Student: The target is a Toprim domain-containing protein from the Terrabacteria group.

Target sequence: MAGCVMIVEGKTDKERLLRVLAEPVTILCTYGSYSLEKGEKLLAQTEVADADEIYLFTDEDDSGKKLRTHLSEDFPDAIHLHTPKMYREVADTPLSVLAEILERAGFAVIVPHPDLGER

Starting binder sequence: NLDARIAELYAERDHYRAIVKYLRIGLWLIERQMGGSRRLRAEWDEYDRQYQIYRGILRVVKDQLKALMAEQARLRAQQ

Co-folded model of the target and the binder:
């Protein structure tokens, strides 16, 4: 399905984001170091080629920032999403914070329950 | 001039991005309620028709912007 593609670092990041997204979003993982080969494989995927928008949502630690820089070279028009500095990794960010970030970016989200079961 | 045209294209890109996003959310909301309703299916079909039009326009604007940015970079590298 054509639409939005979100690029993240790993499976844990993807699974956490899918808990709060209330619309279909294709989430692709880079898994480890970004290489020329991985970039070429990513650019060749149908979901990427037909995407309306590419979002880069990598971690805010040093490795995530380097990955974002490399991805930006392949996706110069991508929209960048960031966790607040106190949450270095997407996988460690509270669901309510992720939902707020995604809602500001225009995504439909699942409203977290008032009893904050996830820390 | 080239800089002014690039700025206009950025504004157009942002404008059509907003329209395309609005249409995508509309399609998703209709799908959640559609069931077997012929009226909601017809409404979905109209939203999808507009979505295809505006995503096409957005792609054209993005391609034009990419080309002008490449030309700008080329001219600046000659300095």
């Amino acid at each position: 399905m054509a639409g939005c593609v979100m690029i993240v670092e790993g499976k844990t990041d993807k699974e956490r984001l899918l808990r709060v997204l209330a619309e279909p979003v294709t989430i692709l993982c880079t898994y480890g170091s970004y290489s020329l080969e991985k970039g070429e494989k990513l650019l060749a995927q149908t979901e990427v080629a037909d995407a309306d928008e590419i979002y880069l949502f990598t971690d805010e630690d040093d490795s995530g920032k380097k990955l974002r820089t490399h991805l930006s070279e392949d996706f110069p028009d991508a929209i960048h999403l960031h966790t607040p500095k106190m949450y270095r990794e997407v996988a460690d960010t509270p669901l309510s914070v992720l939902a707020e970030i995604l809602e500001r970016a225009g995504f439909a989200v699942i409203v977290p329950h008032p009893d904050l079961g996830e820390r | 001039n080239l800089d002014a045209r690039i700025a206009e294209l950025y504004a157009e890109r942002d404008h059509y991005r907003a329209i395309v996003k609005y249409l995508r959310i509309g399609l998703w909301l209709i799908e959640r309620q559609m069931g077997g309703s012929r009226r909601l299916r017809a409404e979905w079909d109209e939203y999808d028709r507009q979505y295809q039009i505006y995503r096409g326009i957005l792609r054209v604007v993005k391609d034009q912007l990419k080309a002008l940015m490449a030309e700008q970079a080329r001219l600046r590298a000659q300095q």

Tutor: All structures and binding changes here are computed predictions, not experimental observations.

Student: What does Met69Leu in the binder's second helix do?

Tutor: Predicted binding is essentially unchanged. Neither methionine nor leucine keeps a consistent contact with the target, and the starting design remains the incumbent.

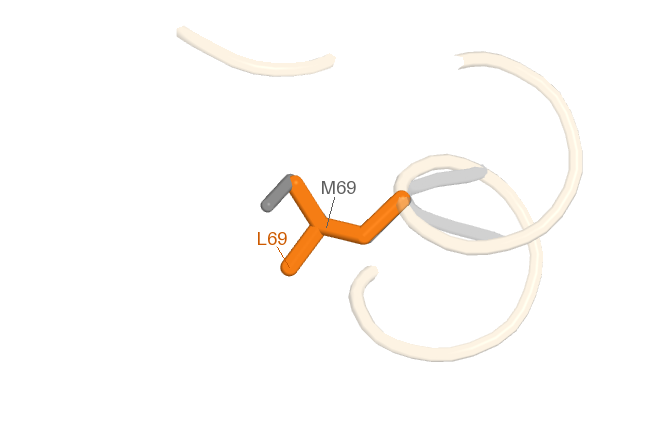
Met69Leu, with the old binder overlaid on the new pose, the old side chain gray and the new orange; target residues, blue in close-ups, are too distant to appear. The close-ups each come from a single predicted structure, whose polar contacts are dashed; the text follows the consensus of the predictions, so the two can differ.

Student: And Arg13His, in the first helix?

Tutor: It is computed to be unfavorable, so arginine stays. Arg13 forms a salt bridge with target Asp77, which a shorter, mostly neutral histidine would probably lose. This candidate's pose is uncertain, however, so its contacts are unknown.

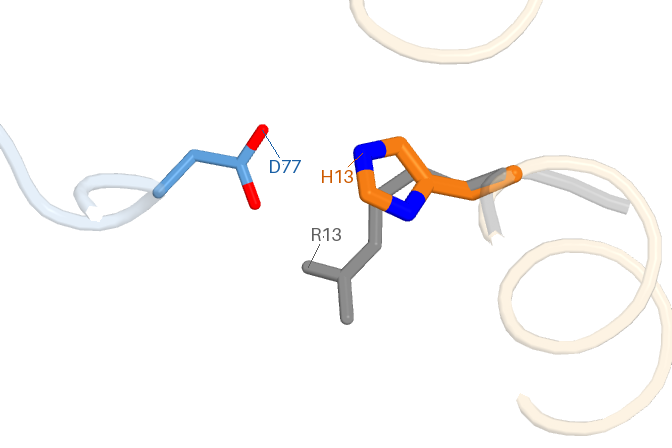
Arg13His overlaid on the earlier design's pose, with target Asp77.

Student: What about Arg17Val, one turn along?

Tutor: The modelled interface improves greatly, making this the incumbent. Arginine lies against target Glu53 and Ile79, forms salt bridges with Glu53 and Asp77, and hydrogen-bonds to the Asp77 backbone. Valine keeps only the packing against the two strand residues, Glu53 and Ile79.

Binder Lys62 also loses its salt bridge to Glu53, but binder Arg13 gains the Asp77 backbone bond and contact with Ile79, while binder Lys21 reaches Glu53. A compact side chain may let its neighbors settle closer.

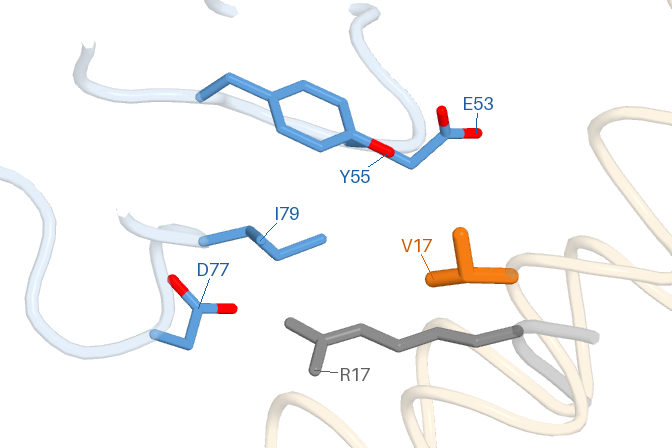
Arg17Val with target Glu53, Tyr55, Asp77 and Ile79.

Student: How does Tyr51Ser in the second helix fare?

Tutor: Predicted binding is reduced, and tyrosine is kept. It rests against target Asp52 and hydrogen-bonds to it, whereas serine seems too short for either role. Binder Arg55 also loses its bond to the target's Asp50 backbone, and binder Lys66 its contact with target Pro76.

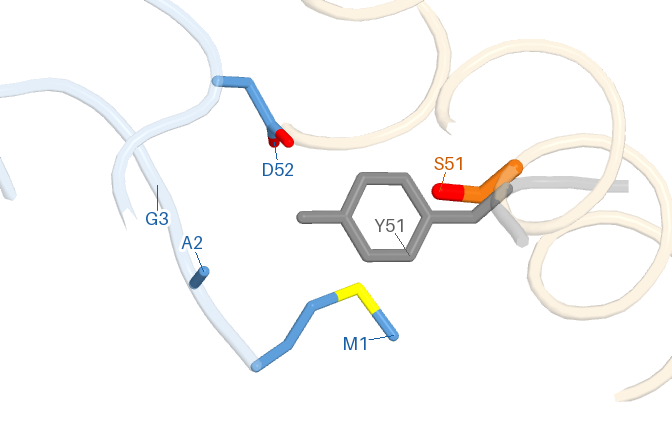
Tyr51Ser with target Met1, Ala2, Gly3 and Asp52.

Student: What happens with Arg55Lys, in the same helix?

Tutor: This candidate is less likely to bind, by the model, and is set aside. Lysine preserves the packing and salt bridge with target Asp52 but drops the hydrogen bond to the Asp50 backbone. Arginine's broad guanidinium group can apparently serve both partners, so charge alone seems insufficient.

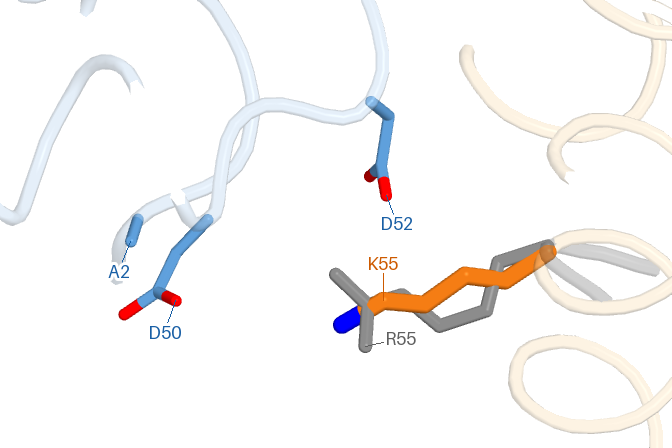
Arg55Lys with target Ala2, Asp50 and Asp52.

Student: And Met69Leu on the present incumbent?

Tutor: Here it is computed to be favorable and is carried forward with Val17. Both side chains now touch Pro76 in a target loop, and with leucine, binder Leu65 gains contact with target Asp77. The same substitution was neutral when this position lay clear of the target, which suggests that its shape matters once Val17 is in place and this end of the helix is engaged.

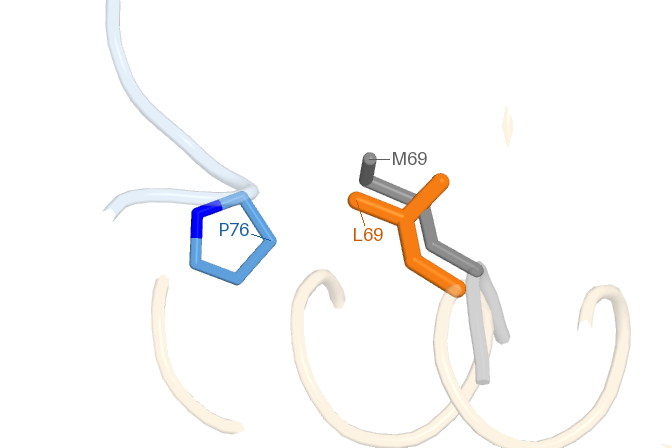
Met69Leu with target Pro76.

Student: What does Arg55His give?

Tutor: It is predicted to be damaging, so Arg55 remains. Histidine hydrogen-bonds to target Asp52 but gives up the salt bridge, the packing and the Asp50 backbone bond. Binder Trp28 also loses target Ala22. Both replacements at position 55 lack that backbone bond, hinting at its importance.

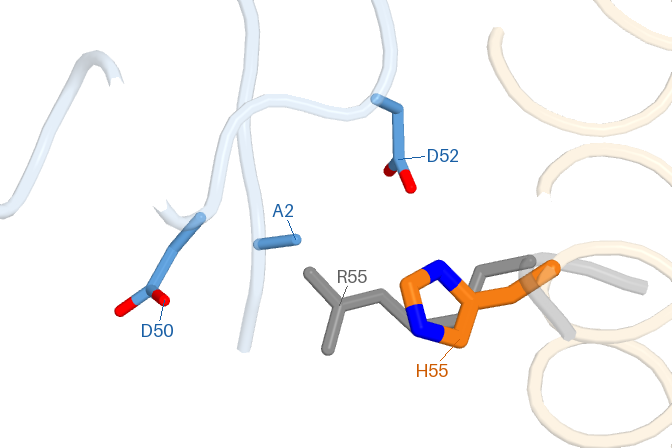
Arg55His with target Ala2, Asp50 and Asp52.

Student: How about Ile25Leu in the first helix?

Tutor: Predicted binding is improved, and Leu25 joins the incumbent. Isoleucine sits against target Glu23, while leucine only grazes Glu23 and Ala108. Binder Arg24 gains contact with target Cys4, but binder Lys21 and Trp28 lose packing against target Glu53 and Ala22, respectively. These mixed changes do not clearly explain the gain.

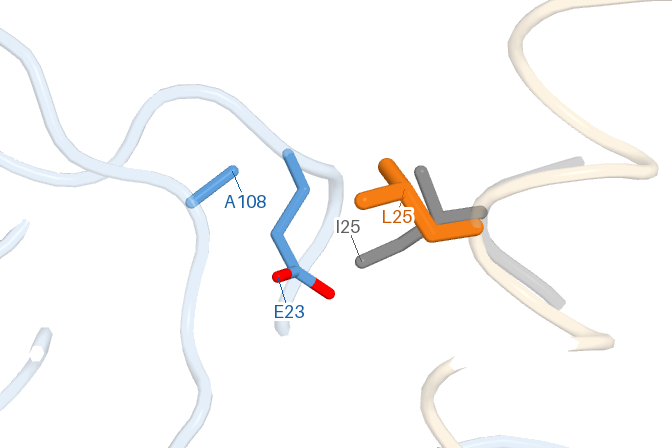
Ile25Leu with target Glu23 and Ala108.

Student: What is the effect of Arg13Leu?

Tutor: The modelled interface deteriorates, and the candidate is dropped. Arginine hydrogen-bonds to the target's Asp77 backbone and leans on Ile79. Leucine's side chain cannot donate that bond and merely brushes Asp77. A new contact between binder Leu25 and target Ala108 apparently fails to compensate.

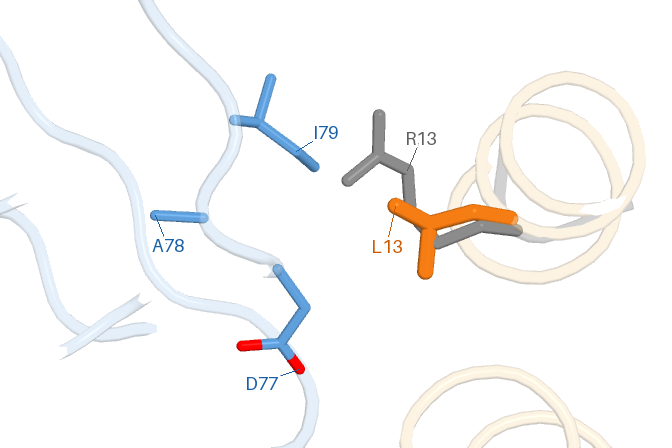
Arg13Leu with target Asp77, Ala78 and Ile79.

Student: And Lys21Gln, in the middle of the first helix?

Tutor: That is computed to be unfavorable, so lysine stays. It pairs with target Glu53 and lies along the loop residues Gly106 and Phe107. Glutamine keeps Gly106 and hydrogen-bonds to target Tyr55 and the Ala105 backbone. These neutral bonds may be worth less than the salt bridge and Phe107 contact, though several other contacts shift too.

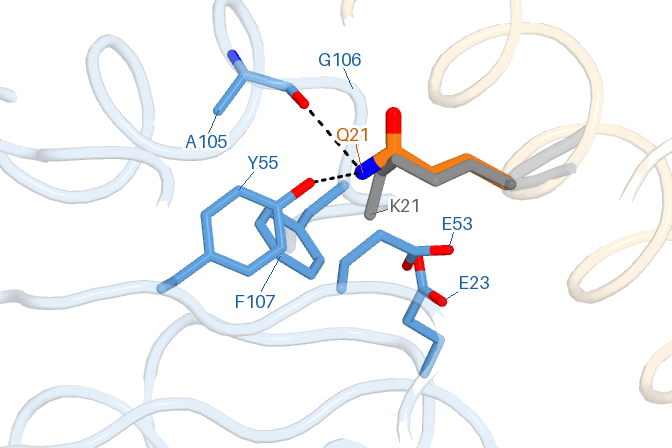
Lys21Gln with target Glu23, Glu53, Tyr55, Ala105, Gly106 and Phe107.

Student: Where does Leu65Asn, in the second helix, come out?

Tutor: Predicted binding is reduced, leaving the incumbent in place. Leucine rests against target Asp77, while asparagine makes no lasting contact, and binder Lys66 loses Asp77 as well. Even beside an acidic residue, nonpolar bulk may be more useful than a small polar group.

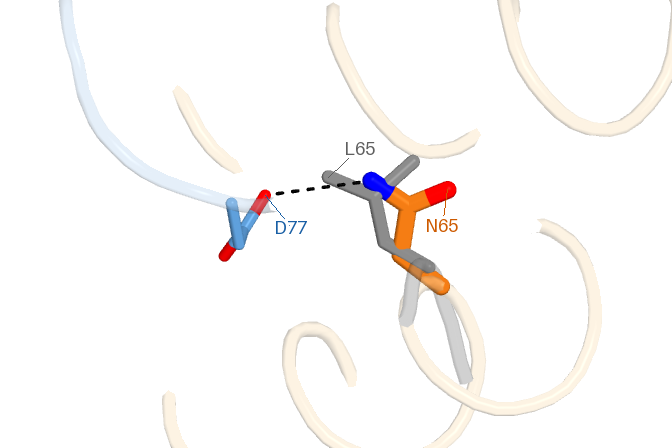
Leu65Asn with target Asp77.

Student: What about Trp28Phe in the first helix?

Tutor: It is predicted to be tolerated, with no clear gain, so Trp28 is retained. Either ring covers Glu23 and Pro24 in a target loop, suggesting that the smaller aromatic supplies enough surface.

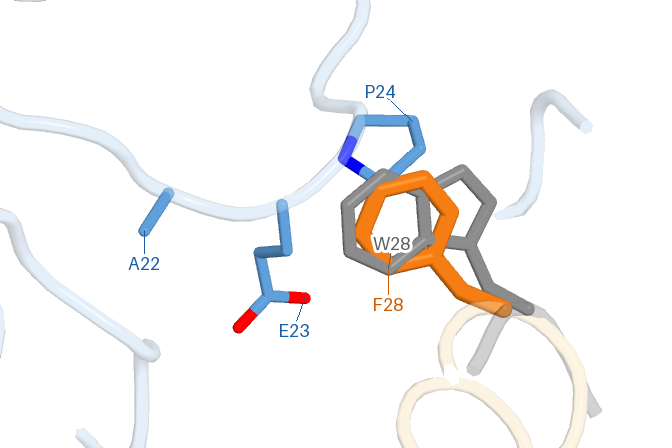
Trp28Phe with target Ala22, Glu23 and Pro24.

Student: And Arg24Thr, one turn back?

Tutor: By the model, this candidate is less likely to bind, and it is not kept. Arginine touches target Gly3 and Cys4 and forms salt bridges with Asp52 and Glu53. Threonine only skims target Met1 and Asp52, probably lacking both reach and charge. Binder Lys21 also switches its salt bridge from target Glu53 to Glu23, and binder Val17 loses target Ile79.

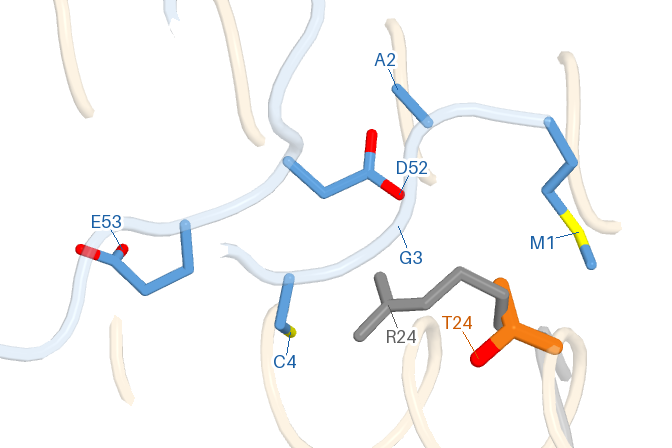
Arg24Thr with target Met1, Gly3, Cys4, Asp52 and Glu53.

Student: How does Leu58Gln in the second helix compare?

Tutor: Predicted binding is about the same, so leucine stays. Both residues lie against target Asp52, and glutamine adds a hydrogen bond to Glu53. However, binder Lys21 loses its salt bridge to that same glutamate, so the changes may cancel.

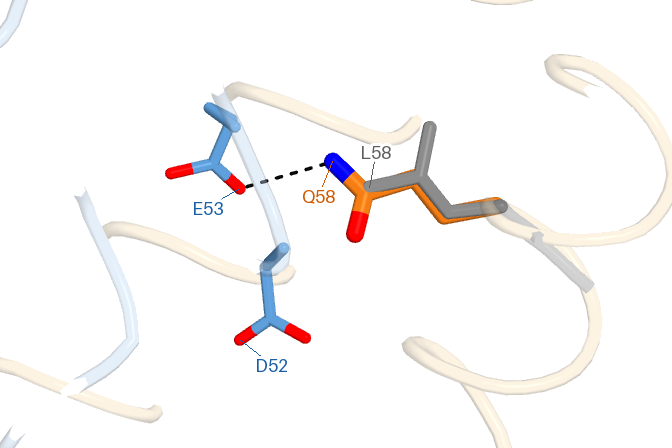
Leu58Gln with target Asp52 and Glu53.

Student: What does Val17Lys do?

Tutor: It is predicted to be severely damaging, and valine is kept. Lysine still touches target Glu53 and Ile79 but forms no salt bridge. Binder Lys21 loses its pairing with Glu53 and its packing along target Gly106 and Phe107, bonding instead to Glu23 and the Gly106 backbone. Since arginine also fares far worse than valine here, long, positive side chains probably disturb their neighbors.

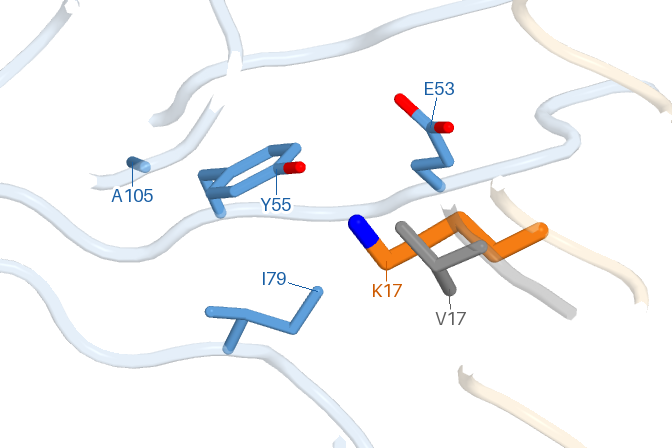
Val17Lys with target Glu53, Tyr55, Ile79 and Ala105.

Student: And Lys66Arg in the second helix?

Tutor: It is computed to be neutral and is not adopted. Both side chains contact target Pro76 and Asp77, and arginine adds a salt bridge to Asp77. The cost of taking those charges out of water may offset the pairing.

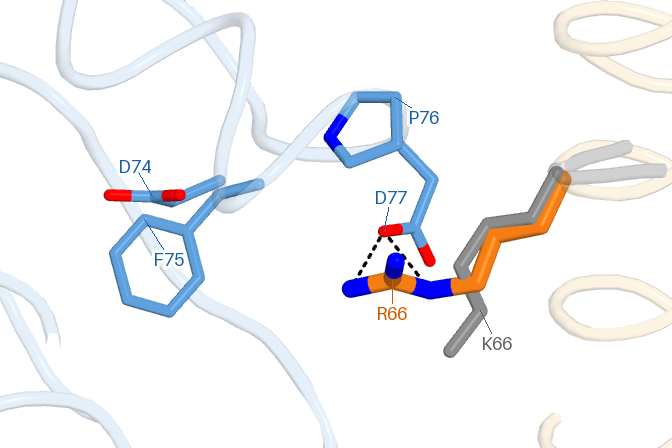
Lys66Arg with target Asp74, Phe75, Pro76 and Asp77.

Student: Which design ranks best overall?

Tutor: Arg17Val/Ile25Leu/Met69Leu, whose predicted binding is greatly improved over the start and whose interface is modelled with confidence.

Its sequence: NLDARIAELYAERDHYVAIVKYLRLGLWLIERQMGGSRRLRAEWDEYDRQYQIYRGILRVVKDQLKALLAEQARLRAQQ

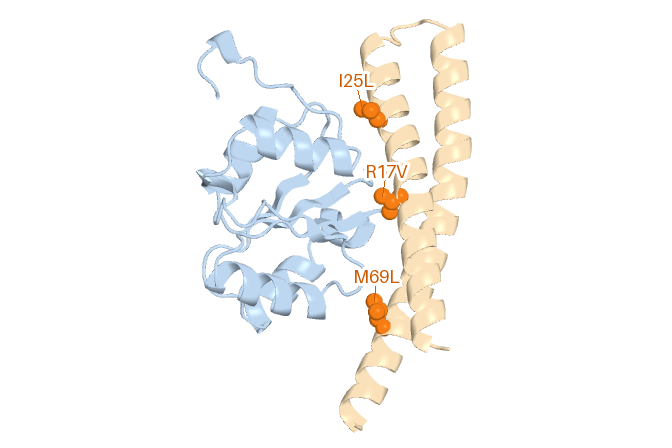
The whole final complex, with the target pale blue, the binder pale orange and the Arg17Val/Ile25Leu/Met69Leu side chains as orange spheres.

Student: What does this target want from a binder?

Tutor: The predictions favor two helices engaging the target's acidic Asp52, Glu53 and Asp77, with positive charge in particular places. On the binder, Arg24 bridges Asp52 and Glu53, Lys21 pairs with Glu53, and Arg13 and Arg55 reach the target's backbone at Asp77 and Asp50. Binder Tyr51 offers Asp52 a ring and a hydroxyl. Binder Lys62 also bonds to the backbone, though no substitution tests it.

Around these, the model prefers nonpolar binder residues: compact valine at 17 above all, against target Glu53 and Ile79, and leucine at 25, 65 and 69. There is latitude for tryptophan or phenylalanine at 28, leucine or glutamine at 58, and lysine or arginine at 66.

The predictions argue against shortening or neutralizing binder residues 13, 21, 24 and 55, against small polar residues at 51 and 65, and most strongly against a long, positive side chain at 17, despite the acidic target residues nearby.